# Reading a minibinder interface on an L,D-transpeptidase

The target is an L,D-transpeptidase family protein from Sphingomonas, possibly a single domain of it. The binding site spans strands, loops and short stretches of helix, and the binder is a 72-residue miniprotein.

Target sequence: MKKILTAGFGLLLASCATAPVQRAPIVDVPVVVINPLTMAAEREAALKFGSTAIRPGEYRMLPAAAIPKNGPVSILVSLRNQKTYVYKSGVLVAMSTSSHGTADHPTDPGKWTILQKKPFHRSNKYSNAPMPFMQRLDKWGRAFHAGVVPGYPASHGCIRLPAPMAKALYGMTKIGDVVEIEA

Starting binder: PPEVVGSGGSLPDLALLQLERLLESEASPSELRRFLNDFLAEHDVTPAERETIRELFRFAEKYVREEQHHHQ

Predicted starting complex, target first:
């Protein structure tokens, strides 16, 4: 049965392999939406860190001597990957896990900038949670800050980073630095 | 060789979780300082971890002192 090239009639379907039309529906398979920034970040991270597989609460950072001394900082947040990537002078210098907003309190994709920085802030809206190393992105109070990164979206819209990573990022950035948030 | 600087459940993140609980229970500045000292005595922290944990508690203590001042 199997050796008969059941495939044989799958071979007629394989004769369809030279033919046509039924493969058009296969062509209609939804293309995975690829975010080129996230793909480039993952590729560069794999080269620099050996692997992009990190567990919730983990991060990777270049040693200080390897981080460009001058130039702008930019940040990419991948909601799909639950990761935040940090660039200095266009060079990837850190990759971290992050936890963003739940479905009920989403973190919105888009291009943002750092509007405000406070070493410590306490949210008046959501259980008075401490927001160490807070960096505000919008007028509604969504921000980077140190917080628990449990491996799933758990915030009310803020982007939580592991505390050492949040501190490091806070020390690198300035008001006006660009933040891209991708789905 | 990859540069691994941290992992899940790190001591600064554990300290932050405990700080959240202390603030929820309205811990005083002296209670925050006491907890910090006990935490640093109980755990074998690196110098970088120690600095991060001390910063977290210092900023929180300052916030609580300022909050208490405004409530008078």
């Amino acid at each position: 049965m199997k050796k008969i090239l059941t495939a044989g009639f799958g071979l007629l379907l394989a004769s369809c392999a030279t033919a046509p039309v039924q493969r058009a529906p296969i062509v209609d398979v939804p293309v995975v939406v690829i975010n080129p920034l996230t793909m480039a970040a993952e590729r560069e991270a794999a080269l620099k860190f050996g692997s992009t597989a990190i567990r919730p609460g983990e991060y990777r950072m270049l040693p200080a001597a390897a981080i460009p001394k001058n130039g702008p900082v930019s940040i990419l947040v991948s909601l799909r990957n639950q990761k935040t990537y940090v660039y200095k002078s266009g060079v990837l210098v850190a990759m971290s896990t992050s936890s963003h907003g739940t479905a009920d309190h989403p973190t919105d994709p888009g291009k943002w900038t750092i509007l405000q920085k406070k070493p410590f802030h306490r949210s008046n809206k959501y259980s008075n949670a401490p927001m160490p190393f807070m960096q505000r992105l919008d007028k509604w109070g969504r921000a980077f800050h140190a917080g628990v990164v449990p491996g799933y979206p758990a915030s009310h819209g803020c982007i939580r980073l592991p505390a050492p990573m949040a501190k490091a990022l806070y020390g690198m950035t300035k008001i006006g630095d660009v933040v891209e948030i991708e789905a | 060789p990859p540069e691994v600087v941290g992992s899940g459940g790190s001591l600064p993140d554990l300290a932050l979780l405990q700080l959240e609980r202390l603030l929820e229970s309205e811990a005083s500045p002296s209670e925050l300082r006491r907890f910090l000292n006990d935490f640093l005595a109980e755990h074998d922290v690196t110098p970088a971890e120690r600095e991060t944990i001390r910063e977290l508690f210092r900023f929180a203590e300052k916030y609580v002192r300022e909050e208490q001042h405004h409530h008078q």

Every structure and verdict here comes from prediction, with no binding measured in the laboratory. All mutations are in the binder, and each mutant is compared with the parent sequence, the best design up to that point.

## 1. What comes of valine 5 to tryptophan with threonine 52 to tyrosine?

The calculation disfavors this mutant. Val5 only grazes the target, whereas Trp5 lies against target Tyr59 and Pro164. Tyr52 keeps threonine's contact with target Lys167 and adds Phe133 and Ala163. However, the binder shifts, and its Asp13 loses a hydrogen bond to the backbone of target Ala163. The added bulk may disturb the fit.

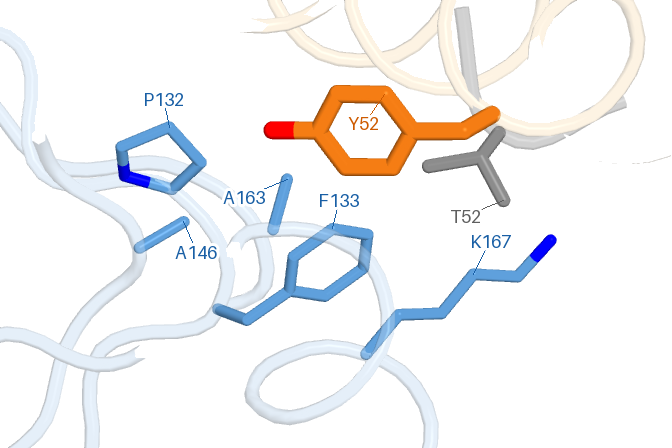
Threonine 52 to tyrosine near target Phe133, Ala163 and Lys167, with the old side chain gray, the new orange and target residues blue. Only one of the repeated predictions is pictured each time, with dashes for its possible hydrogen bonds; the text goes by what most predictions agree on, which may be fewer bonds.

## 2. How does proline 12 to tryptophan fare with glutamate 55 to lysine?

The pair is strongly disfavored, and no reliable binding pose emerges. In the parent sequence, Pro12 rests on target Pro164 and Glu55 forms a salt bridge with target Lys167. Crowding by tryptophan or repulsion between lysines could be responsible.

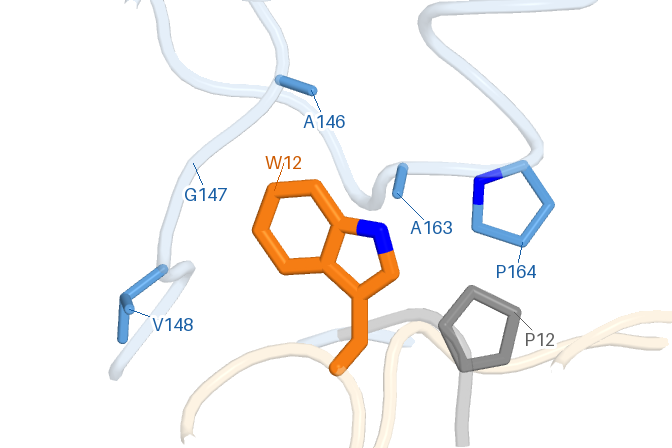
Proline 12 to tryptophan near target Val148, Ala163 and Pro164.

## 3. What does glutamate 51 to glutamine do?

The calculation is indifferent. A salt bridge with target Lys167 dwindles to a faint contact, suggesting that this charge pair contributes little.

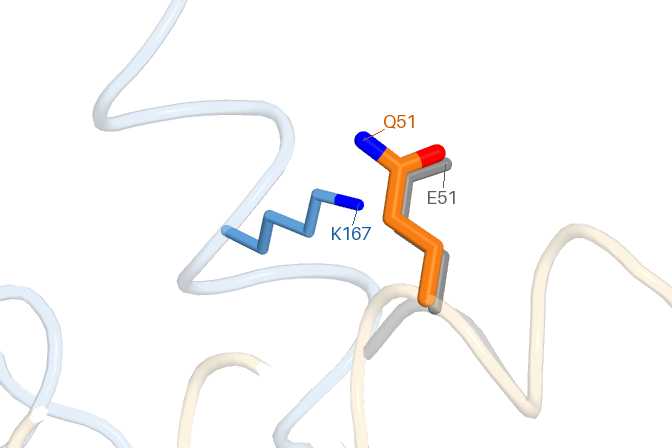
Glutamate 51 to glutamine beside target Lys167.

## 4. And serine 7 to aspartate?

This mutant is level with the parent sequence. Ser7 brushes target Gly57 and Glu58, and aspartate puts a negative charge near the latter. The binder's loop may be flexible enough to ease the repulsion.

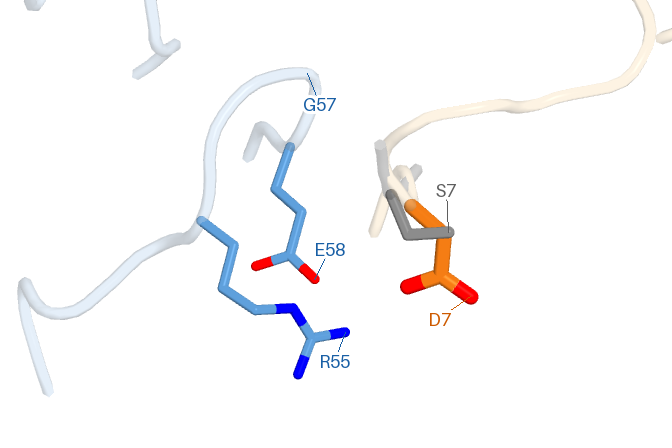
Serine 7 to aspartate near target Gly57 and Glu58.

## 5. What follows from aspartate 13 to isoleucine with alanine 60 to glycine?

The calculation strongly disfavors them and finds no dependable pose. Asp13 contacts target Pro162 and hydrogen-bonds to the backbone of Ala163, a bond isoleucine's side chain cannot make. Glycine removes the methyl group that meets target Phe120 and may loosen the binder's third helix. Either loss could matter.

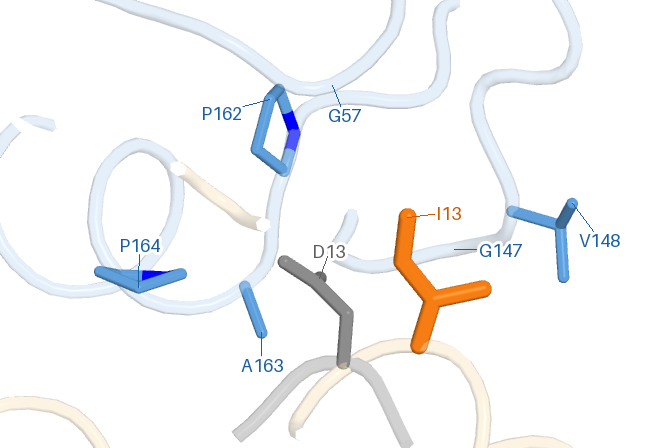
Aspartate 13 to isoleucine near target Pro162, Ala163 and Pro164.

## 6. What about glutamate 55 to aspartate?

This mutation is strongly favored and enters the parent sequence. Asp55 retains the salt bridge with target Lys167 and now lies against Phe133. Binder Leu23 also gains contact with target Phe120, and binder Phe59 with target Phe133. The shorter acid plausibly lets the helices settle more snugly.

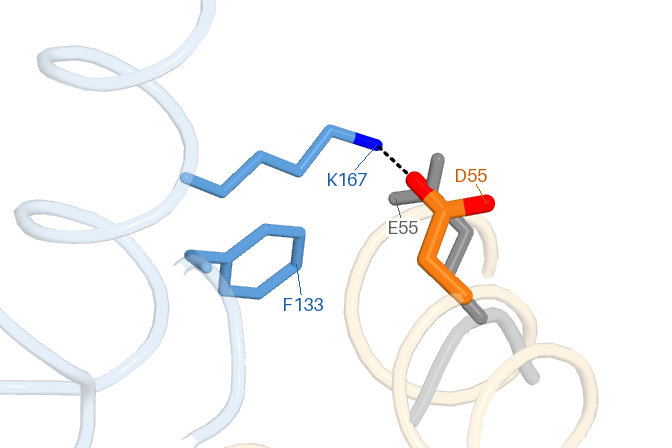
Glutamate 55 to aspartate beside target Phe133 and Lys167.

## 7. How do aspartate 13 to glutamate and glutamate 51 to lysine compare?

Together they are heavily disfavored. Glu13 meets target Val148 but gives up Pro162 and the hydrogen bond to Ala163. Position 51, previously just skimming target Lys167, now brings a like charge close to it. Excess length at 13 and repulsion at 51 are both plausible causes.

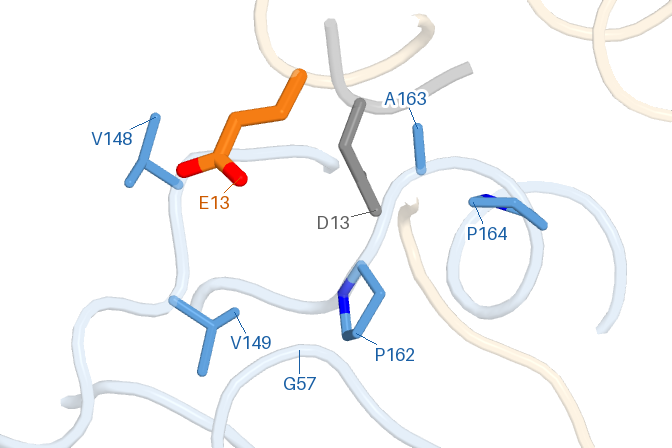
Aspartate 13 to glutamate near target Val148, Pro162 and Ala163.

## 8. Where do valine 4 to isoleucine and leucine 23 to methionine lead?

The calculation favors this mutant, so both mutations are carried forward. Ile4, like valine, pairs its backbone with target Met61 and rests against it. Met23 keeps leucine's contacts with target Phe120 and Pro130 and adds Arg122, including a hydrogen bond involving the backbone. Binder Glu26 gains a salt bridge to that arginine. Methionine's flexible reach may help, though the two mutations are not tested separately.

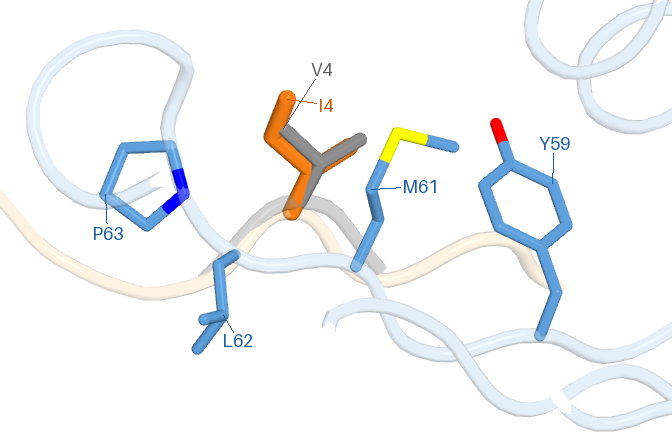
Valine 4 to isoleucine near target Met61 and Pro63.

## 9. What happens with glutamate 26 to aspartate and glutamate 51 to serine?

The result is a draw. The shorter Asp26 loses the salt bridge with target Arg122, while Ser51 turns a faint contact with target Lys167 into a hydrogen bond. The effects may cancel, or both may be small.

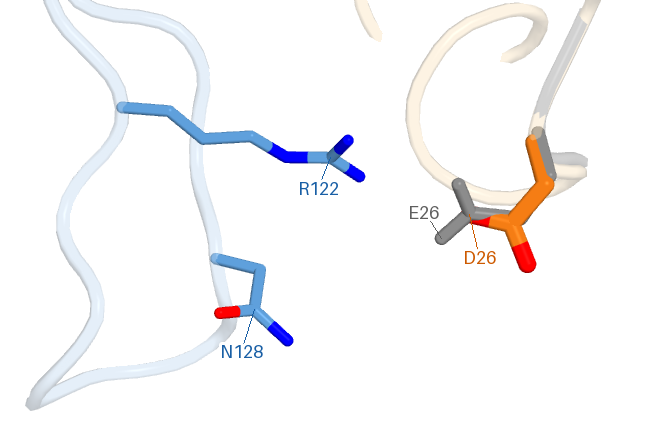
Glutamate 26 to aspartate near target Arg122 and Asn128.

## 10. How is arginine 58 to glutamate judged?

It is neither favored nor disfavored. Neither side chain keeps steady contact with the target, which probably explains why the charge reversal is tolerated.

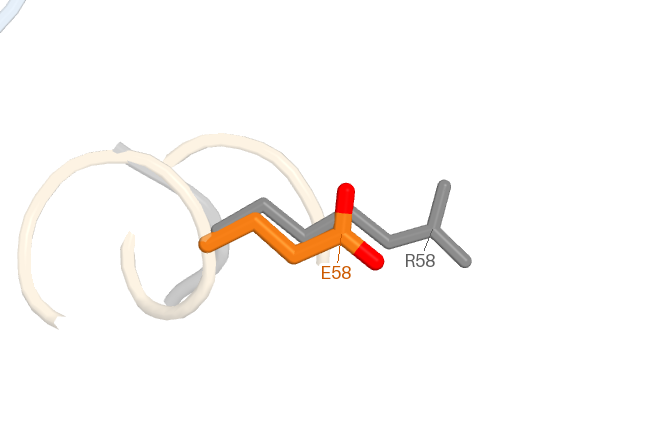
Arginine 58 to glutamate, with no target residue near enough to draw.

## 11. What of glutamate 3 to isoleucine with aspartate 55 to alanine?

The calculation sees little difference. Ile3 stays on target Phe49 and swaps a salt bridge with Arg60 for nonpolar contact. Ala55 still touches target Phe133 and Lys167 without the charge pair. Packing may compensate for the two lost bridges, or one mutation may offset the other.

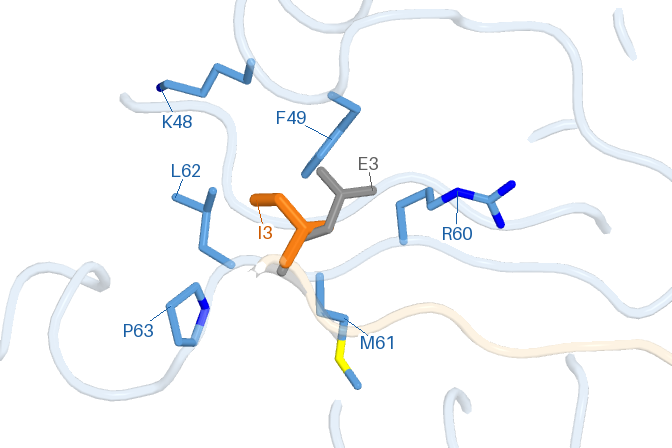
Glutamate 3 to isoleucine near target Phe49, Arg60 and Leu62.

## 12. What results from leucine 16 to lysine with methionine 23 to leucine?

This mutant is strongly disfavored, with no trustworthy pose. Leu16 sits against target Pro132, Ala146 and Gly147, a nonpolar patch ill suited to a charge. Leucine at 23 may forfeit target Arg122, but earlier designs dock with it, making Lys16 the likelier cause.

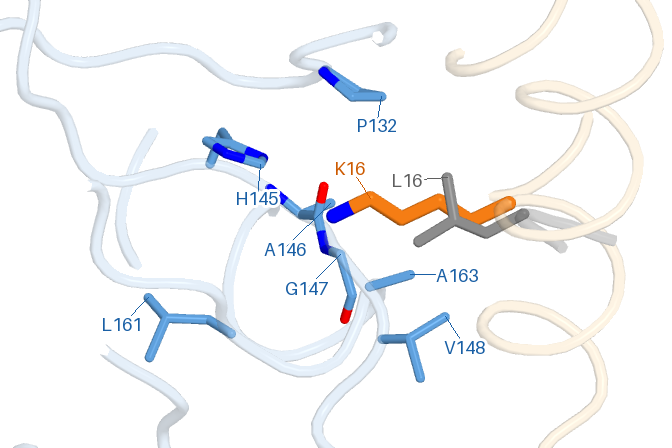
Leucine 16 to lysine, overlaid on the parent's pose, near target Pro132, Ala146 and Gly147.

## 13. What does valine 5 to proline bring?

The verdict barely moves. Val5, in the binder's strand, leans on target Arg60, while proline makes no lasting contact. That packing appears dispensable.

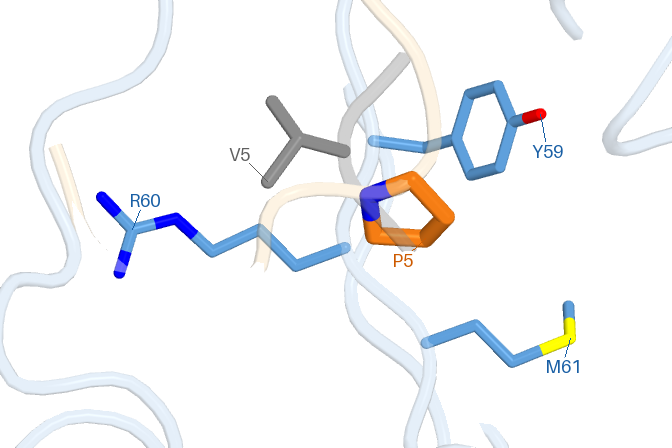
Valine 5 to proline near target Tyr59, Arg60 and Met61.

## 14. And methionine 23 to isoleucine?

The calculation sharply disfavors it. Ile23 loses target Phe120 and Arg122 and scarcely reaches Pro130, while binder Leu16 slips off target Pro132. Since leucine is workable here, isoleucine's branch next to the backbone may be the wrong shape.

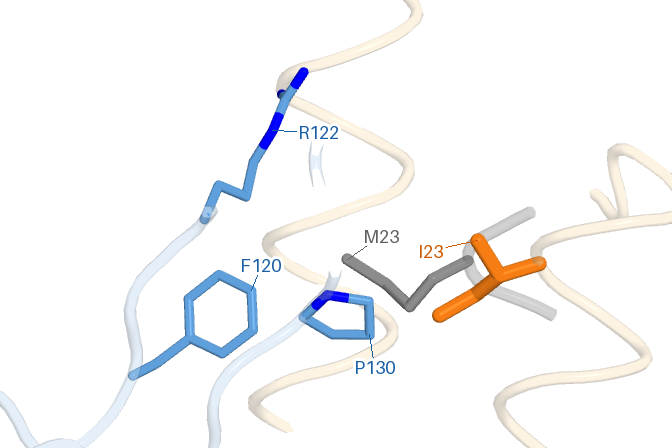
Methionine 23 to isoleucine near target Phe120, Arg122 and Pro130.

## 15. How does phenylalanine 59 to alanine turn out?

It is disfavored. Alanine keeps target Pro119 and Phe120 but no longer reaches Phe133. Removing the ring may leave a gap that a methyl group cannot fill.

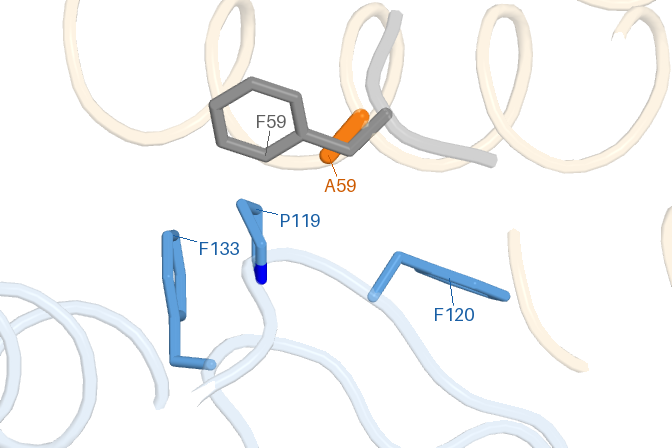
Phenylalanine 59 to alanine near target Pro119, Phe120 and Phe133.

## 16. What comes of glutamate 3 to isoleucine with phenylalanine 59 to asparagine?

The calculation favors the pair, and both are kept. Ile3 trades the salt bridge with target Arg60 for packing across Phe49, Arg60 and Leu62. Asn59 retains only target Pro119, touching less than even alanine does, so contacts alone do not explain the result. Ile3 may supply the gain, or a polar side chain may suit position 59; neither is tested alone.

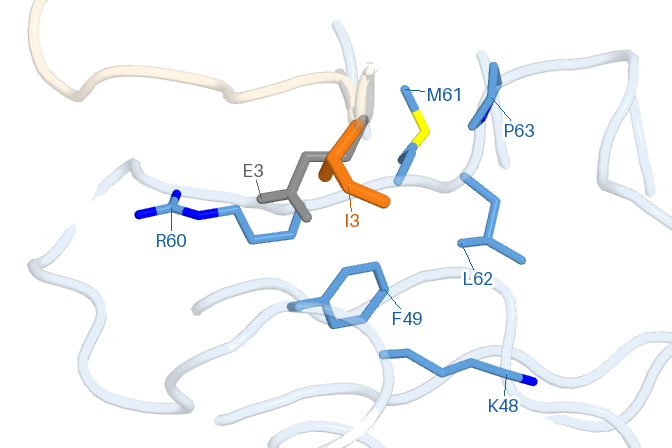
Glutamate 3 to isoleucine beside target Phe49, Arg60 and Leu62.

## What this target wants

The best design overall carries Ile3, Ile4, Met23, Asp55 and Asn59. The calculation strongly favors it over the start and predicts its interface with confidence.

Final binder: PPIIVGSGGSLPDLALLQLERLMESEASPSELRRFLNDFLAEHDVTPAERETIRDLFRNAEKYVREEQHHHQ

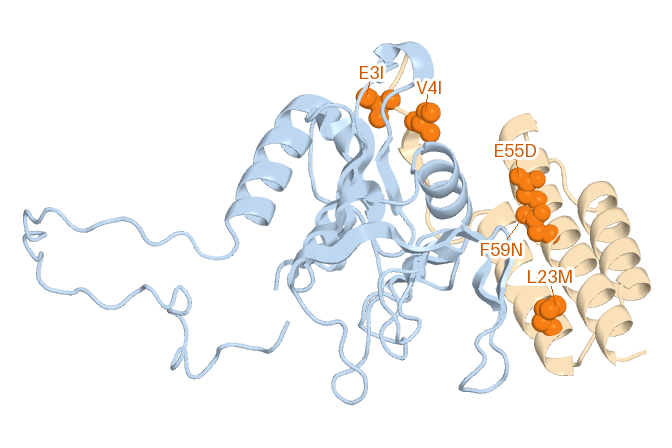
The final complex, with the target pale blue, the binder pale orange and side chains that differ from the start as orange spheres.

The predictions favor a short binder strand whose positions 4 and 6 pair with the backbone of target Met61 and Tyr59, with nonpolar side chains at 3 and 4. In the first helix, they favor keeping Asp13 for the backbone of target Ala163, Leu16 for the patch around target Ala146, and Met23 for target Phe120, Arg122 and Pro130.

In the third helix, aspartate is clearly preferred to glutamate at 55, beside target Phe133 and Lys167. Binder Leu56, Ala60 and Tyr63 cover the target's Pro132, Phe133 and Phe120, though none is varied alone. Binder positions 7 and 58 tolerate acids, and 51 tolerates neutral polar residues.

The predictions argue against isoleucine at 23 and alanine at 59. On the less certain evidence of paired mutations, they also discourage replacing Asp13, putting a charge at 16, adding bulky rings at 5, 12 or 52, and placing positive charge near target Lys167.